A nanobody against a Brachyspira sensor histidine kinase

Here is the target, a Brachyspira sensor histidine kinase or possibly one domain of it: MLIILTKNSFFIIEKPVRIYKASINGTLIKNYNLIIEDDQRHKFFILSSDCLDTIDRGYITICDRIKWNIKSKSPDPFIDFTNYEEGKQ

And here is the starting nanobody: QVQLVETGGGLVQAGGSLRLSCAASGNIFSIYAMGWFRQAPGKQRELVAAITRRGIAYYADSVKGRFTISRDNTKGSVYLQMNSLKPEDTAVYYCAAQVLEDDGYYVTYWGRGTQVTVSS

We number each chain sequentially, without an antibody numbering scheme. Every structure and every verdict on binding here comes from computation rather than experiment.

The site is mostly strand, with hydrophobic target residues I3, L5, F10, F11, I12, F44, F45 and F78 alongside the polar H42 and E14. The nanobody covers it with its three CDR loops and framework residues, including F37 and L47. Substitutions are always in the nanobody.

Mutant 1. We would expect I56->N/T108->W to bind much more weakly than the starting design. No reliable complex emerges. In CDR2, I56 only grazes target E14, but in CDR3, T108 lies against target S9 and F10 and hydrogen-bonds to the F10 backbone. Tryptophan may be too bulky there, though neither substitution is tested alone.

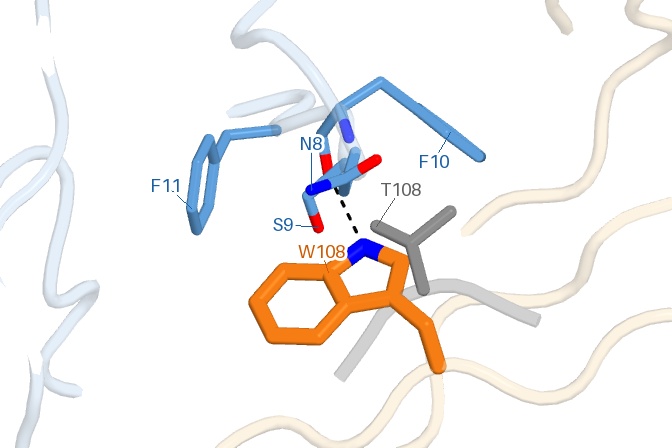
T108->W near target N8, S9, F10 and F11, with the old side chain gray, the new one orange and target residues blue. In every panel, a dashed line is a polar contact in that particular model; the text goes by what most predictions agree on, which may be fewer bonds.

Mutant 2. If we introduce A33->Q/R54->L, the target is predicted to find a looser partner, with no dependable pose. Removing R54 from beside the like-charged target K15 sounds helpful. But A33, in CDR1, rests on target I12, where a longer, polar glutamine may fit poorly.

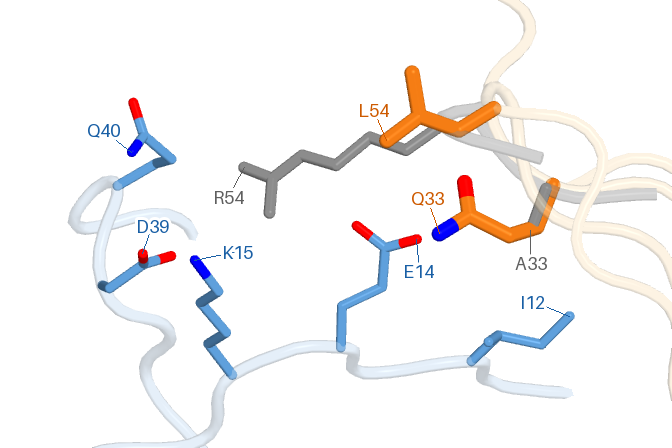
A33->Q/R54->L near target I12, E14, K15, D39 and Q40.

Mutant 3. So, A96->D/T108->S versus the starting design: predicted binding is far weaker, and the pose is uncertain. A96, at the base of CDR3, touches target F10. Burying a charge against that ring is the likelier problem, although serine also removes a methyl group nearby.

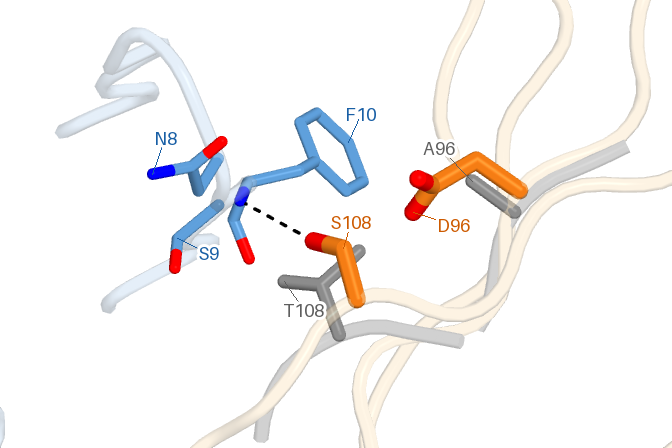
A96->D/T108->S near target N8, S9 and F10.

Mutant 4. Binding-wise, Y106->L/T108->A is predicted to be about unchanged. Leucine keeps the CDR3 contact with target H42 and F44, and alanine still touches target S9 and F10. The hydrogen bonds from both positions disappear, as does one from binder T52 to target E14, so these bonds seem dispensable here.

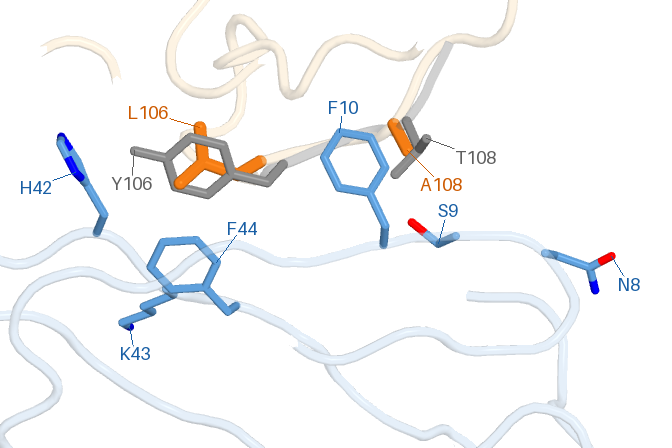
Y106->L/T108->A near target N8, S9, F10, H42, K43 and F44.

Mutant 5. By prediction, A33->M/Y58->T leaves the binder holding the target far less tightly, without a settled pose. Methionine may crowd target I12, while threonine removes the CDR2 ring that covers target I3 and P77. Either could be responsible.

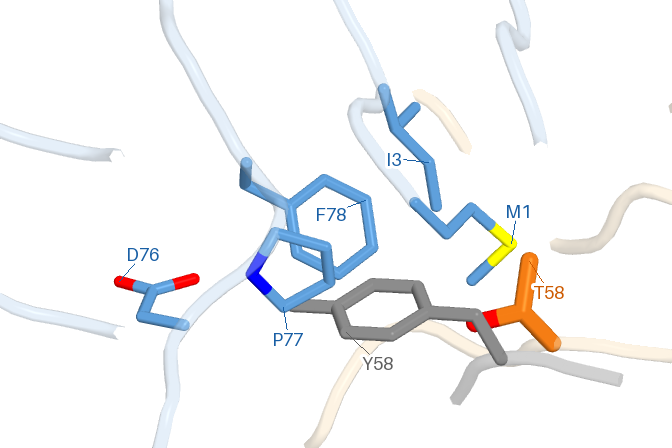
Y58->T near target M1, I3, D76, P77 and F78.

Mutant 6. We would expect M34->F/R53->L to bind about as tightly as the starting design. With either side chain, position 34 only brushes target F10 and I12, and position 53 makes no lasting contact. Extra hydrophobicity apparently buys nothing when it doesn't engage the target.

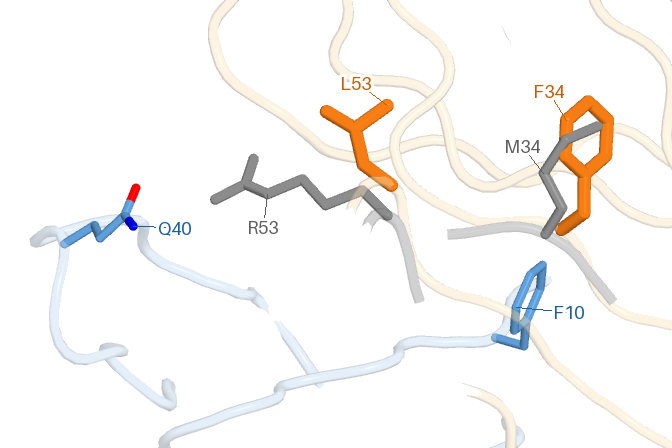
M34->F/R53->L near target F10 and Q40.

Mutant 7. With R53->S/Y58->H built in, the target is predicted to find an essentially unchanged partner. Position 53 remains uninvolved, and histidine's ring meets target I3 and P77 as tyrosine's did. Binder Y32 gains a hydrogen bond to target E14, without evident benefit.

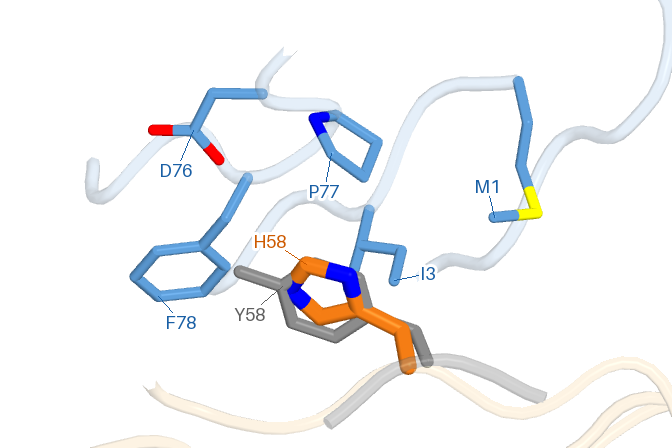
Y58->H near target M1, I3, D76, P77 and F78.

Mutant 8. Next, Y32->R/I51->P versus the starting design: the modelled binding is weaker. Arginine loses Y32's light touch on target H42, while position 51 still only skims target I12. Binder T52 leaves target E14 for M1, and the R53 backbone bonds to E14 instead. Proline may be reshaping CDR2.

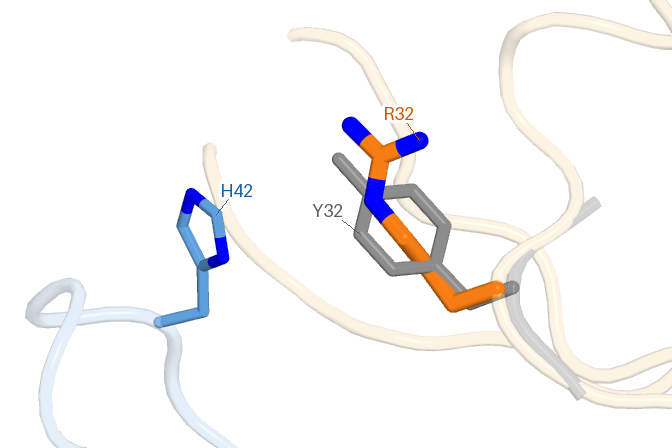
Y32->R near target H42.

Mutant 9. For I56->R/Y106->F, predicted binding is improved. Where isoleucine hardly reached target E14, arginine lies along target M1. Phenylalanine stays against target H42 and F44 but gives up the bond to H42, and binder T52 loses its bond to E14. Nonpolar contact may matter more than those bonds, though we cannot divide the credit. We carry both forward as the best design so far.

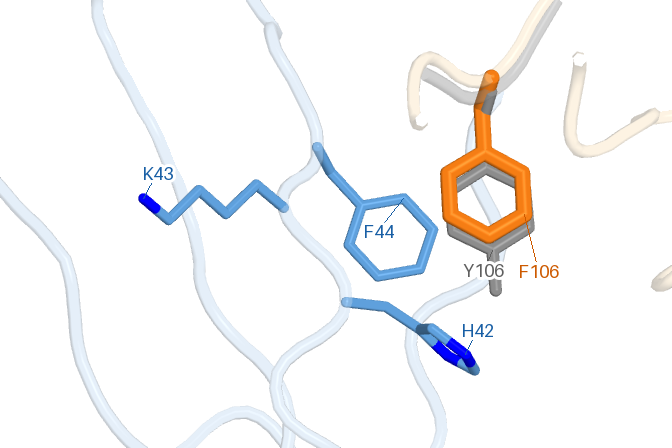
Y106->F near target H42, K43 and F44.

Mutant 10. Q98->M/L100->R, both in CDR3, probably leaves the binder gripping more tightly, according to the prediction. Glutamine touches target F10 and F11 and bonds to the I12 backbone. Methionine trades that bond for contact with target F10, F11, I12 and F44, a hydrophobic cluster that plausibly suits its flexible, nonpolar chain. Arginine also rests on target H42, which leucine scarcely reached. We keep both.

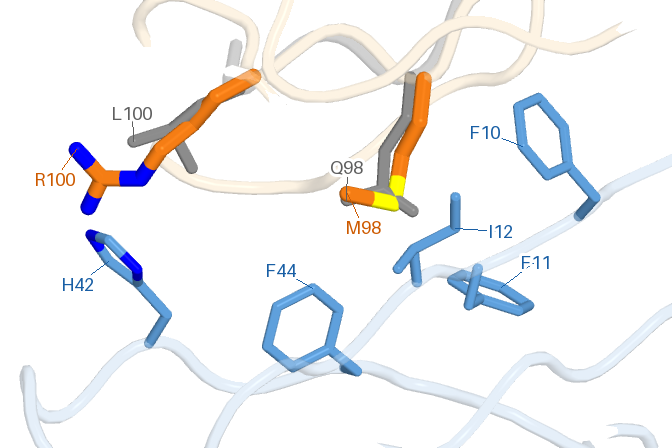
Q98->M/L100->R near target F10, F11, I12, H42 and F44.

Mutant 11. We would expect R56->Y/M98->S to bind much more weakly than the best design so far. Tyrosine preserves the contact with target M1, but serine retains only target F10 from methionine's cluster. Binder T52 and F106 pick up target I12 and F11 respectively, yet the emptied space around position 98 likely costs more.

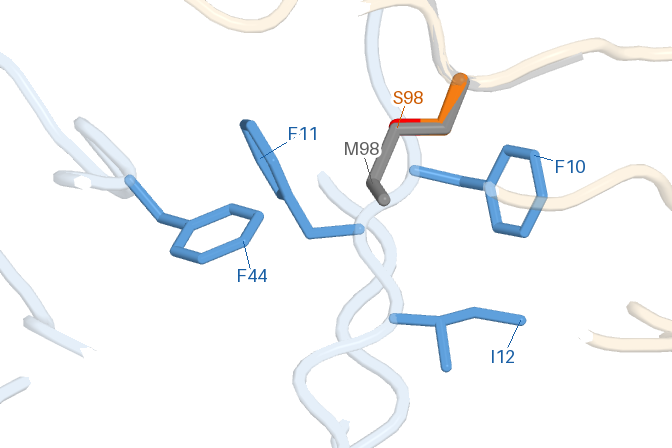
M98->S near target F10, F11, I12 and F44.

Mutant 12. If we put in A50->R/R56->F, the target is predicted to find a far looser partner, with no trustworthy pose. A50, in CDR2, sits just within reach of target I3 and I12, unpromising surroundings for a long, charged side chain. Replacing the arginine beside target M1 may also contribute.

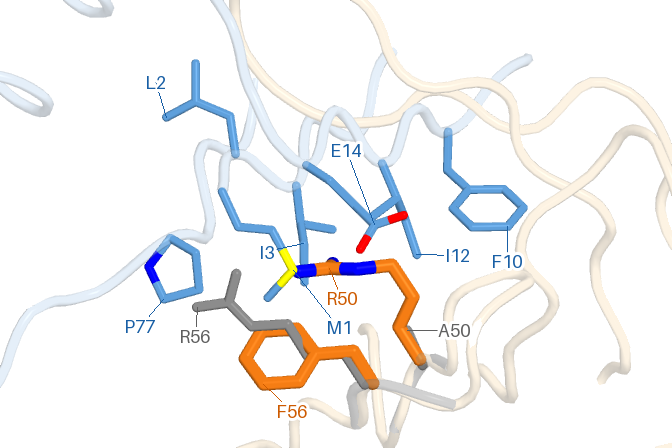
A50->R/R56->F overlaid on the earlier design's pose, near target M1, L2, I3, F10, I12, E14 and P77.

Mutant 13. Now A50->L/Y105->R versus the best design so far: the mutant is predicted to bind tighter. Leucine reaches target F10 and I12, plausibly filling space that alanine left open, while arginine takes over tyrosine's CDR3 contact with target F45. Binder A33, L47 and T52 gain target F10, L5 and I12 respectively, as contacts with target E14 and P77 fade. Both substitutions stay.

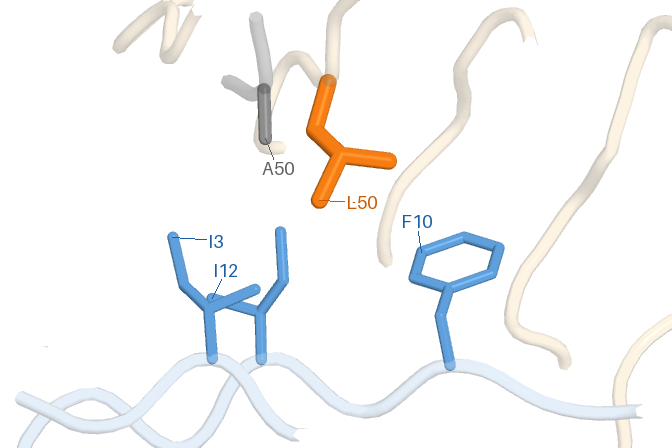
A50->L near target I3, F10 and I12.

Mutant 14. Binding-wise, L50->N/T108->S is predicted to be impaired. Asparagine keeps target I12, and serine keeps target S9 and the backbone bond, but both lose their packing against target F10. The gains just made by binder A33, L47 and T52 reverse too. This suggests that nonpolar cover over F10 matters.

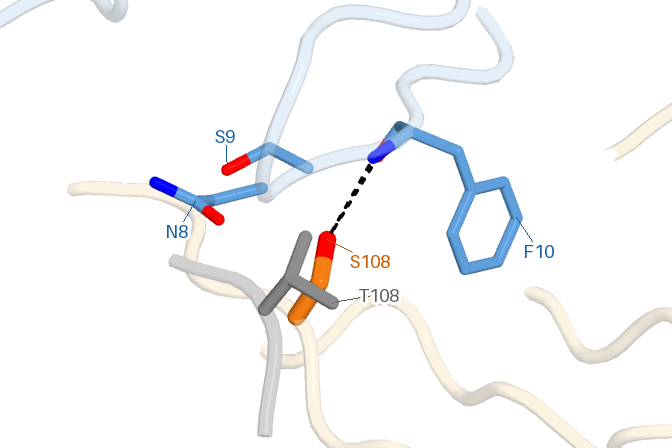
T108->S near target N8, S9 and F10.

Mutant 15. R100->L/R105->Y is predicted to leave the binder attached far less tightly, and no convincing pose appears. The arginines being replaced lie against target H42 and F45. Yet leucine and tyrosine are the starting residues, which did support a pose, so the old contacts don't explain a drop this large.

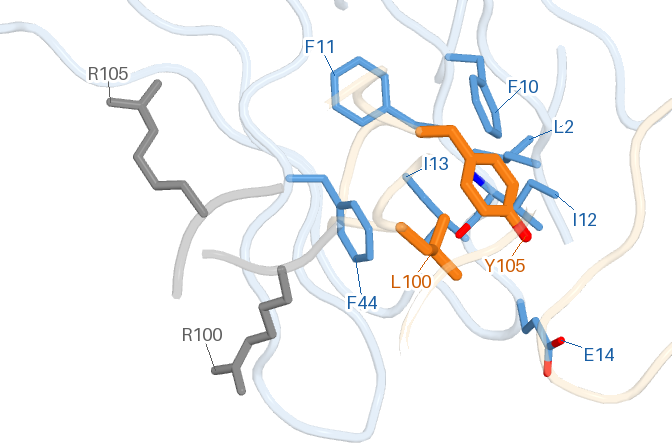
R100->L/R105->Y overlaid on the earlier design's pose, near target L2, F10, F11, I12, I13, E14 and F44.

Mutant 16. We would expect R56->S/Y59->I to bind about as tightly as the best design so far. By now R56 only grazes target M1, and Y59 is similarly marginal at target F78. Isoleucine makes no lasting contact, while serine and binder T52 both bond to target E14. Binder A33 loses target F10 and I12, and binder Q44 loses its bond to target N83, so gains and losses may cancel.

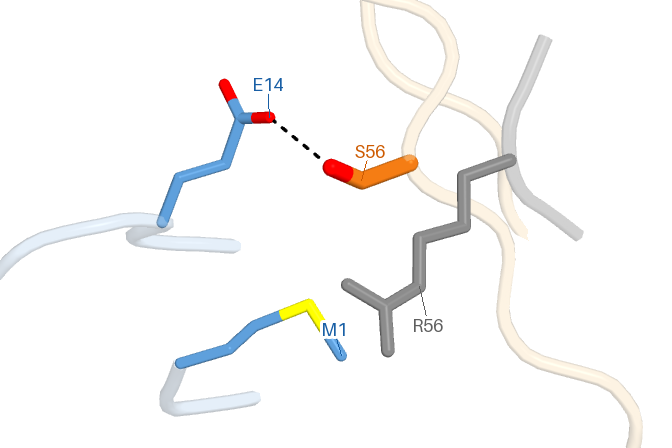
R56->S near target M1 and E14.

Mutant 17. Given Y58->F/R105->S, the target is predicted to find much the same partner. Phenylalanine keeps target M1 and I3 and adds F78, while serine still touches target F45. Neither the hydroxyl at 58 nor the charge at 105 appears essential.

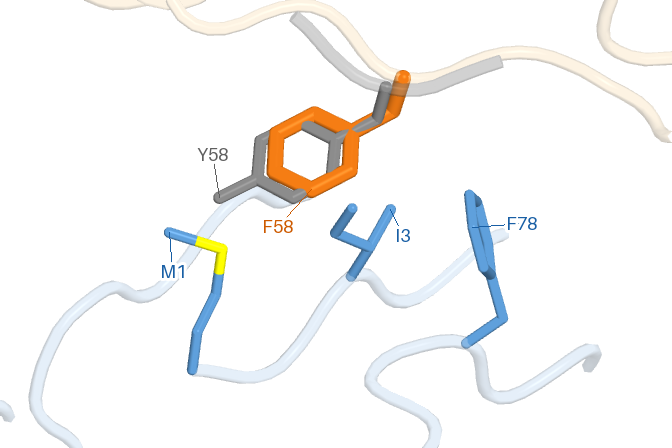
Y58->F near target M1, I3 and F78.

Mutant 18. So, Y58->F/M98->Y versus the best design so far: predicted binding is far weaker, with no reliable pose. Since F58 was just tolerated, suspicion falls on position 98. A rigid tyrosine may not fit where methionine nestles among target F10, F11, I12 and F44.

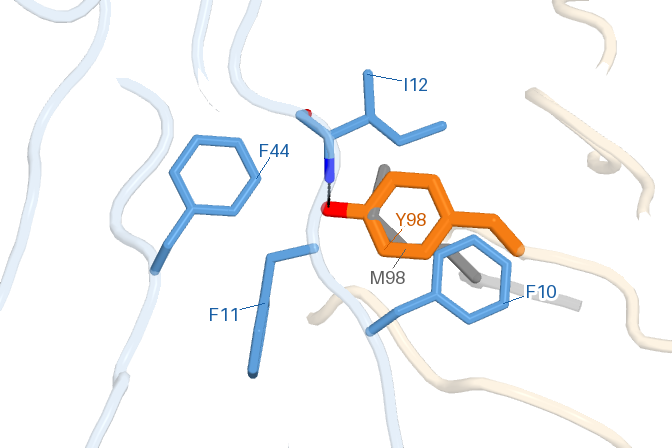
M98->Y near target F10, F11, I12 and F44.

Mutant 19. For Y58->R/F106->Y, computed binding is badly impaired. Arginine still meets target M1 and I3, and tyrosine keeps target F11, H42 and F44 while restoring the bond to H42. Binder R105 gains target Q89, and binder Q44 loses its bond to target N83. The contacts hardly explain the drop, though added polarity against hydrophobic surface may be to blame.

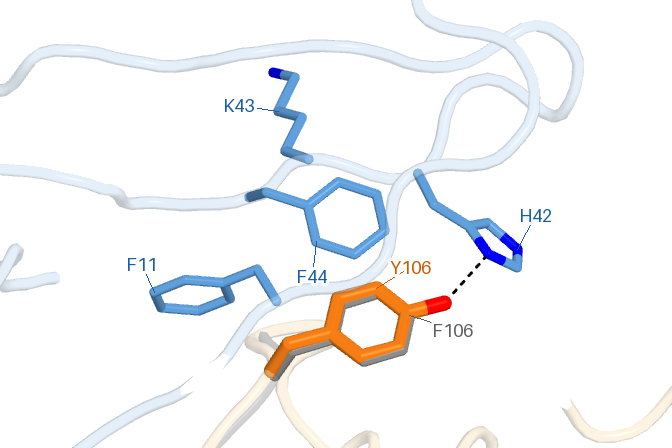
F106->Y near target F11, H42, K43 and F44.

The best design overall is mutant 13, carrying A50->L/I56->R/Q98->M/L100->R/Y105->R/Y106->F. It has a confidently modelled interface and is predicted to bind far better than the starting design.

Here is its sequence: QVQLVETGGGLVQAGGSLRLSCAASGNIFSIYAMGWFRQAPGKQRELVALITRRGRAYYADSVKGRFTISRDNTKGSVYLQMNSLKPEDTAVYYCAAMVREDDGRFVTYWGRGTQVTVSS

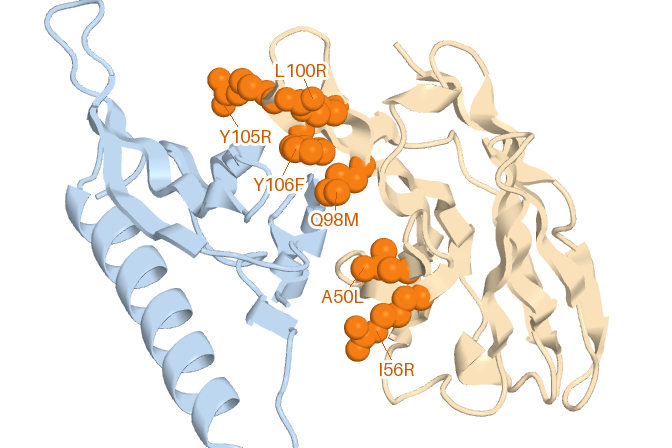
The whole final complex, with the target pale blue, the binder pale orange and side chains that differ from the start as orange spheres.

What does this target want? The predictions favor close nonpolar cover over its F10, F11, I12 and F44. On the binder, that means flexible methionine at 98, leucine at 50 and phenylalanine at 106, with small alanines at 33 and 96 and threonine at 108 beside target F10. Framework F37 and L47, never varied, cover target L5, with L47 also reaching F78. The predictions also favor a ring at binder 58 over target M1 and I3, and keeping R100 against target H42. Binder positions 53, 56 and 105 look more forgiving.

Because substitutions come in pairs, these assignments are inferences. Still, the predictions argue against charge at binder 50, 58 or 96, bulk at 33 or 108, proline at 51, and either a tiny side chain or a bulky ring at 98. Extra hydrogen bonds to target E14 or H42 bring no predicted gain in these mutants, so fill the hydrophobic surface first.